Design review of a minibinder against RNA polymerase subunit sigma-24

The site on RNA polymerase subunit sigma-24 from Actinomycetota poses a problem of mixed chemistry. Its helices present leucine, methionine and aromatic side chains bordered by charged residues, while a neighboring strand exposes backbone amides and carbonyls. A binder has to cover the nonpolar surface without stranding the polar groups around it.

The target sequence is: MARRGGAGMDEEFADFMRQCARRLYRVAFLLTADPGRAEELTQDALARTYAAWRRVRRDDAYAYTRRVLVNLHTDWWRARRWREQLVSQVPERSGGADVAGTAADRHAMTRALQGLTRRERTVLVHRYYLDLTEQQTARELGISVGAVKSTTSRALAKLRISPDLGRDDAVGFVVTEGSA

The starting design, a 78-residue minibinder, is: MSRRERLRISAAGIEAEAEAEDGKRVRARIRVGDVEFEFTTDLDAVYIKLLLLAVLVEEGLMTLEEAKEELREFLARQ

Folding the sequences together gives this model.
Amino acid sequence: MARRGGAGMDEEFADFMRQCARRLYRVAFLLTADPGRAEELTQDALARTYAAWRRVRRDDAYAYTRRVLVNLHTDWWRARRWREQLVSQVPERSGGADVAGTAADRHAMTRALQGLTRRERTVLVHRYYLDLTEQQTARELGISVGAVKSTTSRALAKLRISPDLGRDDAVGFVVTEGSA
Amino acid sequence: MSRRERLRISAAGIEAEAEAEDGKRVRARIRVGDVEFEFTTDLDAVYIKLLLLAVLVEEGLMTLEEAKEELREFLARQ
Repeated sequence: MARRGGAGMDEEFADFMRQCARRLYRVAFLLTADPGRAEELTQDALARTYAAWRRVRRDDAYAYTRRVLVNLHTDWWRARRWREQLVSQVPERSGGADVAGTAADRHAMTRALQGLTRRERTVLVHRYYLDLTEQQTARELGISVGAVKSTTSRALAKLRISPDLGRDDAVGFVVTEGSA
Repeated sequence: MSRRERLRISAAGIEAEAEAEDGKRVRARIRVGDVEFEFTTDLDAVYIKLLLLAVLVEEGLMTLEEAKEELREFLARQ
């Protein structure tokens, strides 16, 4: 079996990045709903993983880095708790919803995601992209299971009435009254 | 007088229909390209999963084939 020295270790990490950077960025984008913040979060998680590379099991490298990424986002969320409360009280559309409203239709799902609060996006990503249970999500985020459930319900309510989802080529809910 | 909720997604090459009756989970059919999935699951969970995948496809971060595989794995765990 081939033994790797310092140059071999750098090649191993480069291979890891090639295999996993896109998957990590996807998580970061769903969490932040912002390309710039998603890039920063991904690069920071990768840099921290590189610094720990000698200690990281290769068959666990993606899960390790994803945990680093989520922890960085969670720390960012906790450090910005004061600002998060202020932002969640301000309508998401107060600043940008009226900009000509045109070519953005092909990104209707992204705008729907951006219409959620940071808390809502974080809970949905943990539950439905990372496939964590309600209890695991609650533990990871330091909130109650009830808060996970209520946050999910509020996010769904917003998504069902979002004007971005009512466009021609967007996702929509249709409720019909049928007869039995 | 049954009440039916219908989920319909037609975006980014994903077309899905799912129905729920009177709060019960009912059969859902999801078509991605020429492949169709049939399952029984929580309508809200399916909706959120499909929304997150559609975001990634819209942003060019995921191909339709990758989204199809992610959906297959999700449904296998239901």

All structures and outcomes here are computed rather than measured, with each change in binding reflecting how a structure prediction model rates that variant's interface.

At the start, the binder's first helix lays I48, L51, L52, V55 and L56 across the target's helices, and its first strand pairs with the target backbone from G172 to T176. Its second helix supplies salt bridges. Each variant is made from and compared with the working design, meaning the best design so far.

The first variant, L51->Y + L56->F, is predicted to be deleterious. Binder L51 touches target L159, whereas the tyrosine also reaches M109 and L165 and hydrogen bonds to the backbone of M109 and L113. F56 keeps the leucine's target partners, R26, L30 and Y129. Nearby, binder Y47, I48 and K49 lose their respective links to target L159, L124 and Y128. The larger rings may disturb the seating of the helix, though neither can be blamed alone. Both leucines stay.

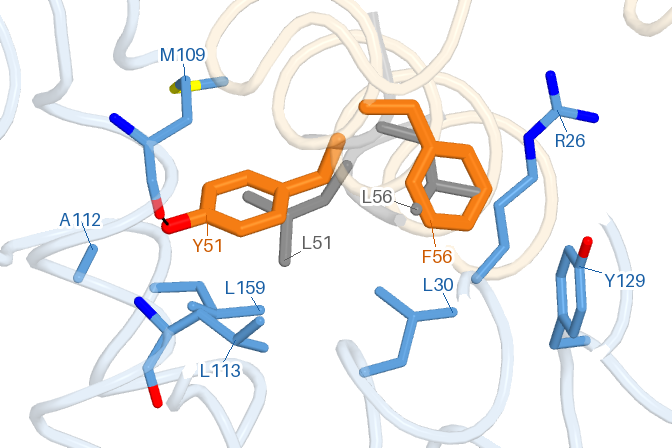
L51->Y + L56->F beside target R26, L30, M109, L113, Y129 and L159, with old side chains gray, new ones orange and target residues blue. The close-ups each come from a single predicted structure, whose polar contacts are dashed; the description keeps to bonds found in a majority of the models.

E5->L + E58->Q is predicted to be neutral. Binder E5 only grazes the target, while leucine meets its F173 and V175. Glutamine at 58 stays against target H107 and M109 but gives up the glutamate's hydrogen bonds to T110 and the backbone from A108 to T110. A nonpolar gain may offset a polar loss, or both may matter little. Neither is kept.

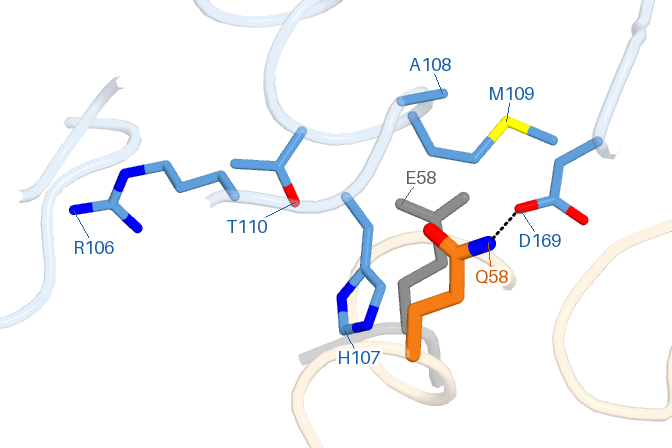
E58->Q with target R106, H107, A108, M109 and T110.

S2->D + R6->Y scores about level with the working design. Binder D2 forms a backbone hydrogen bond with target G178, and Y6 preserves the backbone pairing with target V174 while resting its ring on V174 and T176. These additions near the binder's N-terminus bring no evident advantage and are set aside.

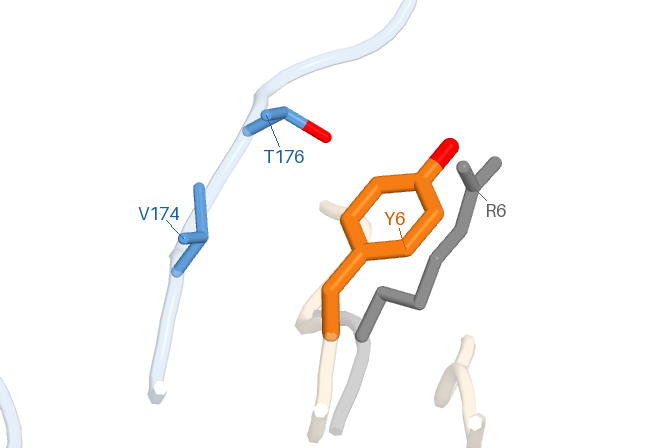
R6->Y alongside target V174 and T176.

I9->F is predicted to boost binding. The isoleucine, on the binder's first strand, only brushes target V171, whereas the phenylalanine reaches target M109. Binder E5 also comes against target F173. Aromatic rings associate well with methionine's flexible, polarizable side chain, so better coverage of M109 is a plausible cause. F9 enters the working design.

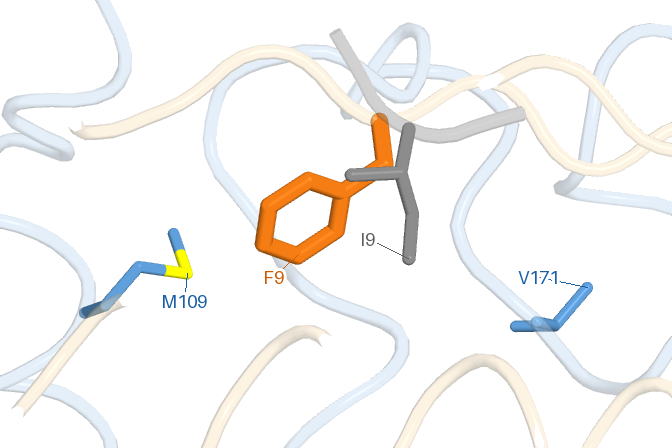
I9->F near target M109 and V171.

With L61->K, predicted binding is essentially unchanged. In the loop after the binder's first helix, the leucine lies against target Y25 and F29, and its backbone hydrogen bonds to target R26. Lysine retains Y25 and R26, adds a backbone hydrogen bond to target R22 and loses F29. The loop may rely mainly on its backbone, which would explain the tolerance. L61 remains.

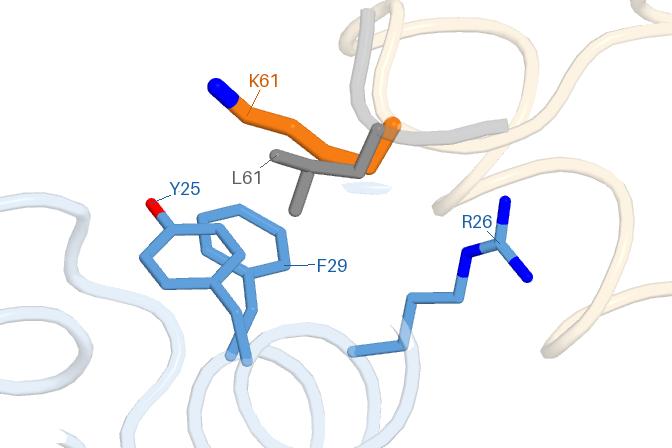
L61->K with target Y25, R26 and F29.

D44->E + Y47->F, near the start of the first helix, is neither superior nor inferior by the score. Binder E44 still touches target L156 but trades the aspartate's salt bridge with R160 for contact with F173. Lacking a hydroxyl, F47 loses the hydrogen bond to the target's L159 backbone, and it leaves L156 while picking up V171 and F173. The pair is not adopted.

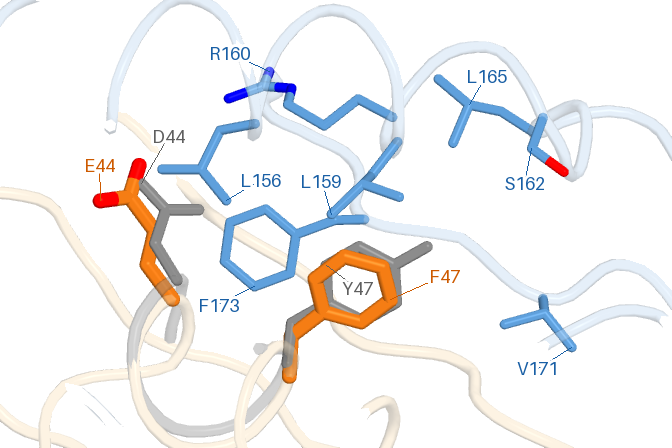
D44->E + Y47->F among target L156, L159, R160, V171 and F173.

The strand substitution E5->P is predicted to be neutral. The glutamate's contact with target F173 disappears, proline finds no lasting partner, and binder Y47 loses its hydrogen bond to target L159. Proline lacks an amide hydrogen and often disrupts strands, so its tolerance suggests that little depends on this position. E5 is retained.

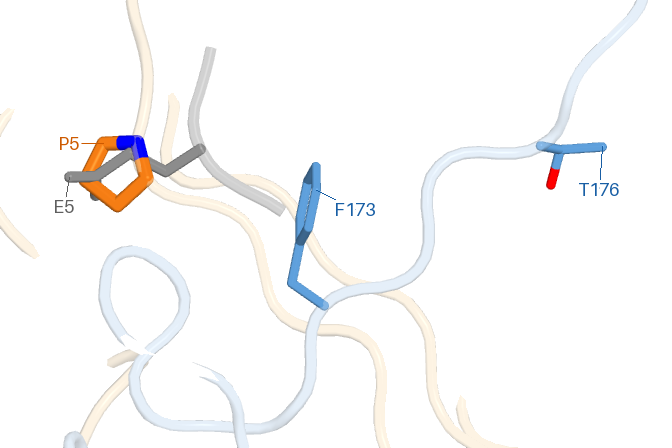
E5->P next to target F173 and T176.

S10->A scores much the same as the working design. The serine, on the first strand, has no consistent target contact, while alanine touches target A170 and pairs with its backbone. Binder E5 meanwhile parts from target F173, so the strand may simply be redistributing its contacts. The serine stays.

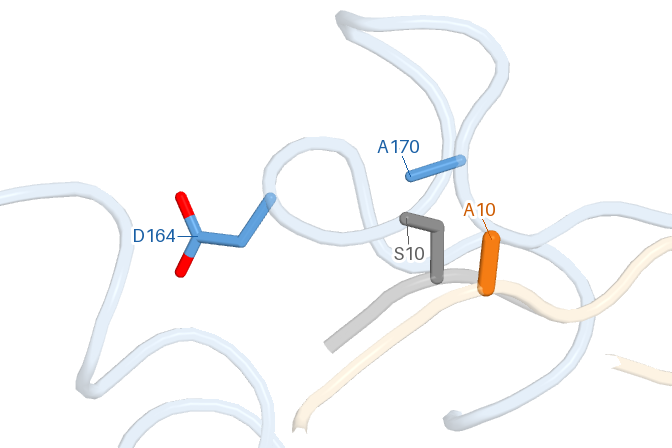
S10->A with target D164 and A170.

D44->L is predicted neither to boost nor to diminish binding. Like the earlier glutamate, leucine contacts target L156 and F173 and forgoes the salt bridge to R160. Taken together, these variants suggest that the bridge is dispensable or that contact with F173 can replace it. The working design keeps D44.

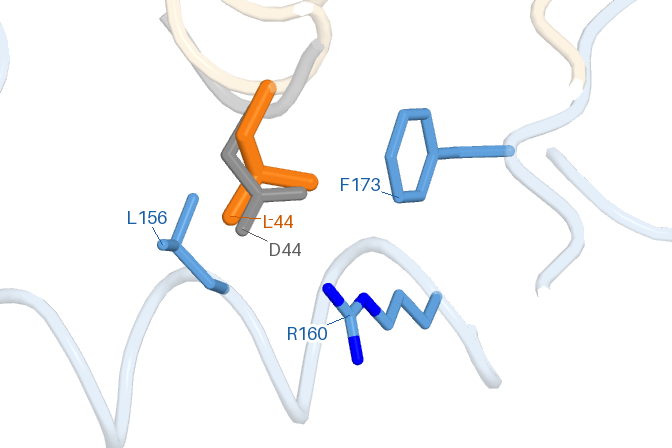
D44->L beside target L156, R160 and F173.

For Y47->L, the prediction is neutral. The binder's tyrosine leans on target L156 and L159 and hydrogen bonds to the L159 backbone, whereas the smaller leucine touches only target F173. Neither the ring nor the hydroxyl appears essential here, but leucine offers no gain and is not carried forward.

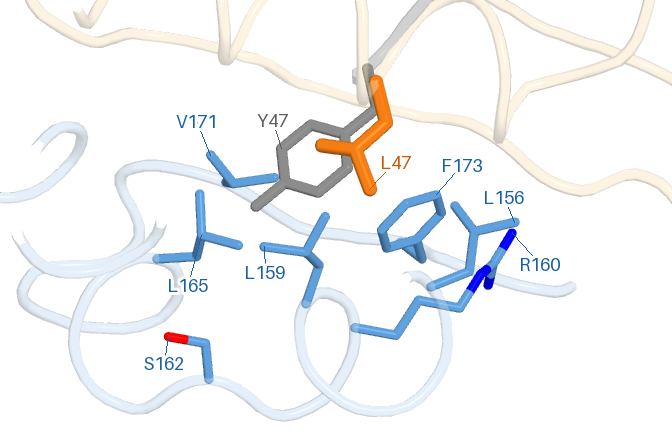
Y47->L among target L156, L159, V171 and F173.

K49->M + E58->S, both on the first helix, scores on a par with the working design. Methionine exchanges the lysine's hydrogen bond to the target's Y128 backbone for contact with Y129. The short serine loses the glutamate's whole network around target H107 to T110 and only skims R106. As with glutamine, losing these hydrogen bonds carries no visible cost, although each test includes a second substitution that could compensate. K49 and E58 stay.

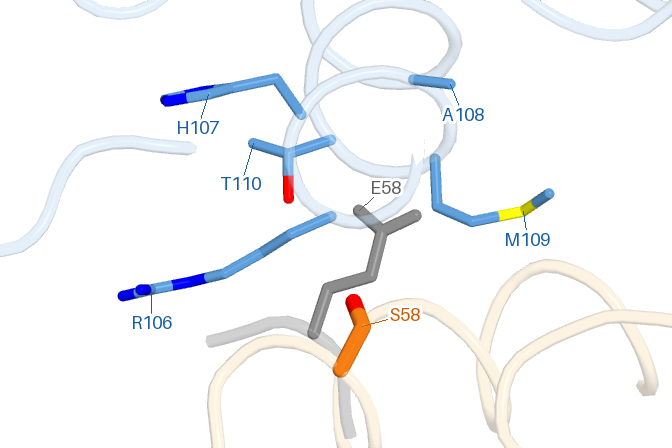
E58->S with the target segment from R106 to T110.

R6->K + R8->M leaves predicted binding about where it is. The arginines make little or no target contact in the working design, while K6 and M8 form backbone hydrogen bonds with target V174 and G172, respectively. The starting design makes those same bonds with arginine, so they probably owe little to side-chain identity. The arginines remain.

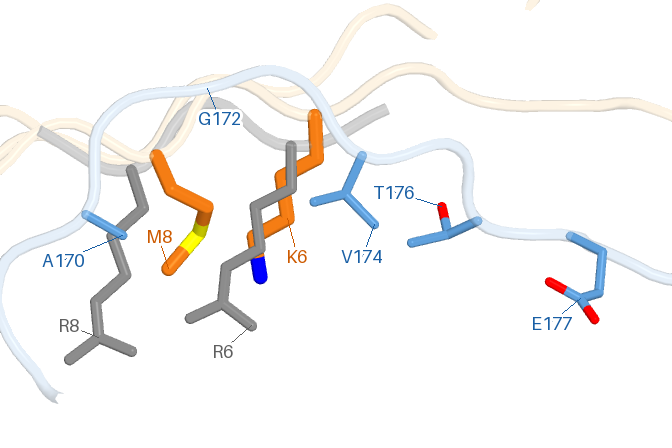
R6->K + R8->M along target A170, G172, V174 and T176.

On the second helix, E66->Y + R77->V is predicted to be neutral. Binder E66 forms salt bridges with target R22 and R26, but tyrosine merely rests against R26. Valine loses the bridge from binder R77 to target D131 and finds no replacement. Such peripheral ion pairs may contribute little because water competes for them. The working design is unchanged.

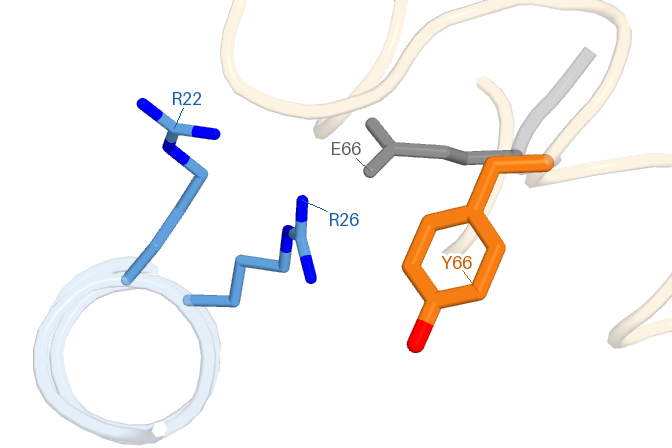
E66->Y near target R22 and R26.

V55->I + F74->K scores above the working design. On the first helix, isoleucine keeps the valine's contacts with target F29, M109 and L113 but not those with L30 and T110. On the second, F74 scarcely reaches target D131, whereas lysine forms a salt bridge with it and hydrogen bonds to the backbone of target Y129. An ammonium group suits that acidic edge, and isoleucine may fit the nonpolar surface better, but their contributions cannot be separated. Binder L53 also gains target Y129, while F9 leaves target M109 and binder Y47 and K49 lose hydrogen bonds to the target backbone. Both substitutions are kept.

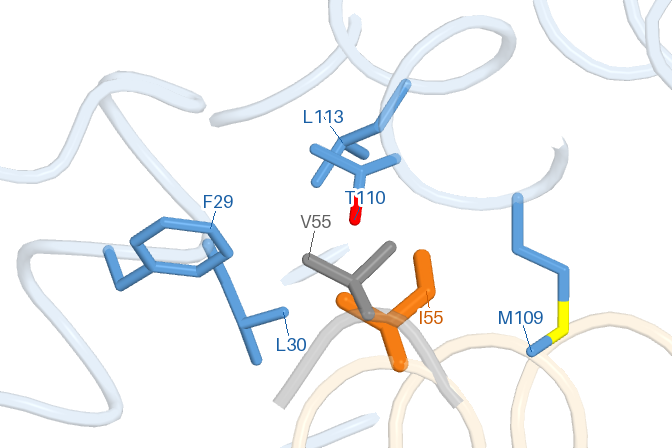
V55->I among target F29, L30, M109, T110 and L113.

I48->M + L61->H is equivalent to the working design by the score. Methionine retains the isoleucine's contacts with target L124, Y128 and L156 and extends to L159. Histidine reproduces the leucine's contacts with target Y25 and F29 and its backbone hydrogen bonds to target R22 and R26. Both seem to do much the same job as the residues they replace, and neither is adopted.

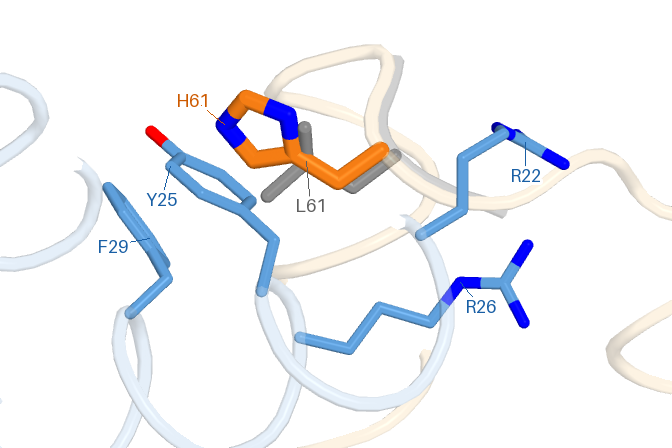
L61->H with target R22, Y25, R26 and F29.

The best design overall carries I9->F + V55->I + F74->K. It scores far above the starting design, and its interface is predicted with confidence. Its sequence is: MSRRERLRFSAAGIEAEAEAEDGKRVRARIRVGDVEFEFTTDLDAVYIKLLLLAILVEEGLMTLEEAKEELREKLARQ

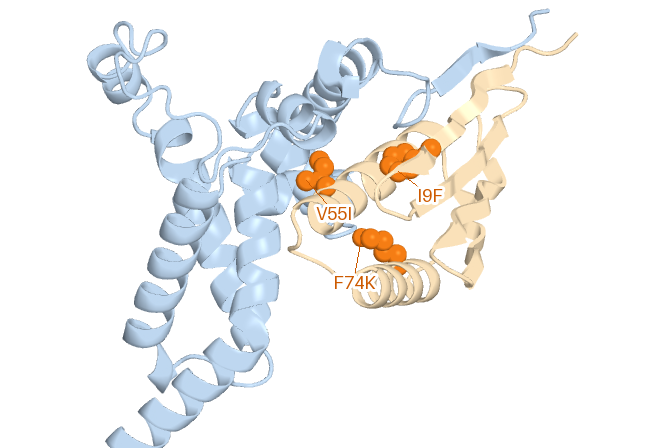
The final complex, with the target pale blue, the binder pale orange and the side chains that differ from the start as orange spheres.

For this target, the predictions favor a helix with an aliphatic face. Binder I48, L51, L52, I55 and L56 cover target F29, L30, M109, L113, L124, Y128, Y129, L156 and L159. Methionine is tolerated at 48, but the aromatic pair at 51 and 56 is best avoided, as it is the only change predicted to diminish binding. Isoleucine at 55 is favored together with a lysine at 74 facing target D131.

On the binder's first strand, the predictions favor phenylalanine over isoleucine at 9, although the reason is uncertain because the ring ends up against target G172 instead of M109. Backbone pairing persists but shifts register, with binder R4, R6 and R8 finally bonded to target E177, V175 and F173, so individual strand contacts deserve caution.

Binder positions 44, 47, 49, 58, 61, 66 and 77 accept the alternatives tried, even when hydrogen bonds or salt bridges vanish, and extra contacts alone are a poor guide to improvement. The combination the predictions favor is an aliphatic helical face, a paired strand with an aromatic residue at 9, and a positive charge beside target D131.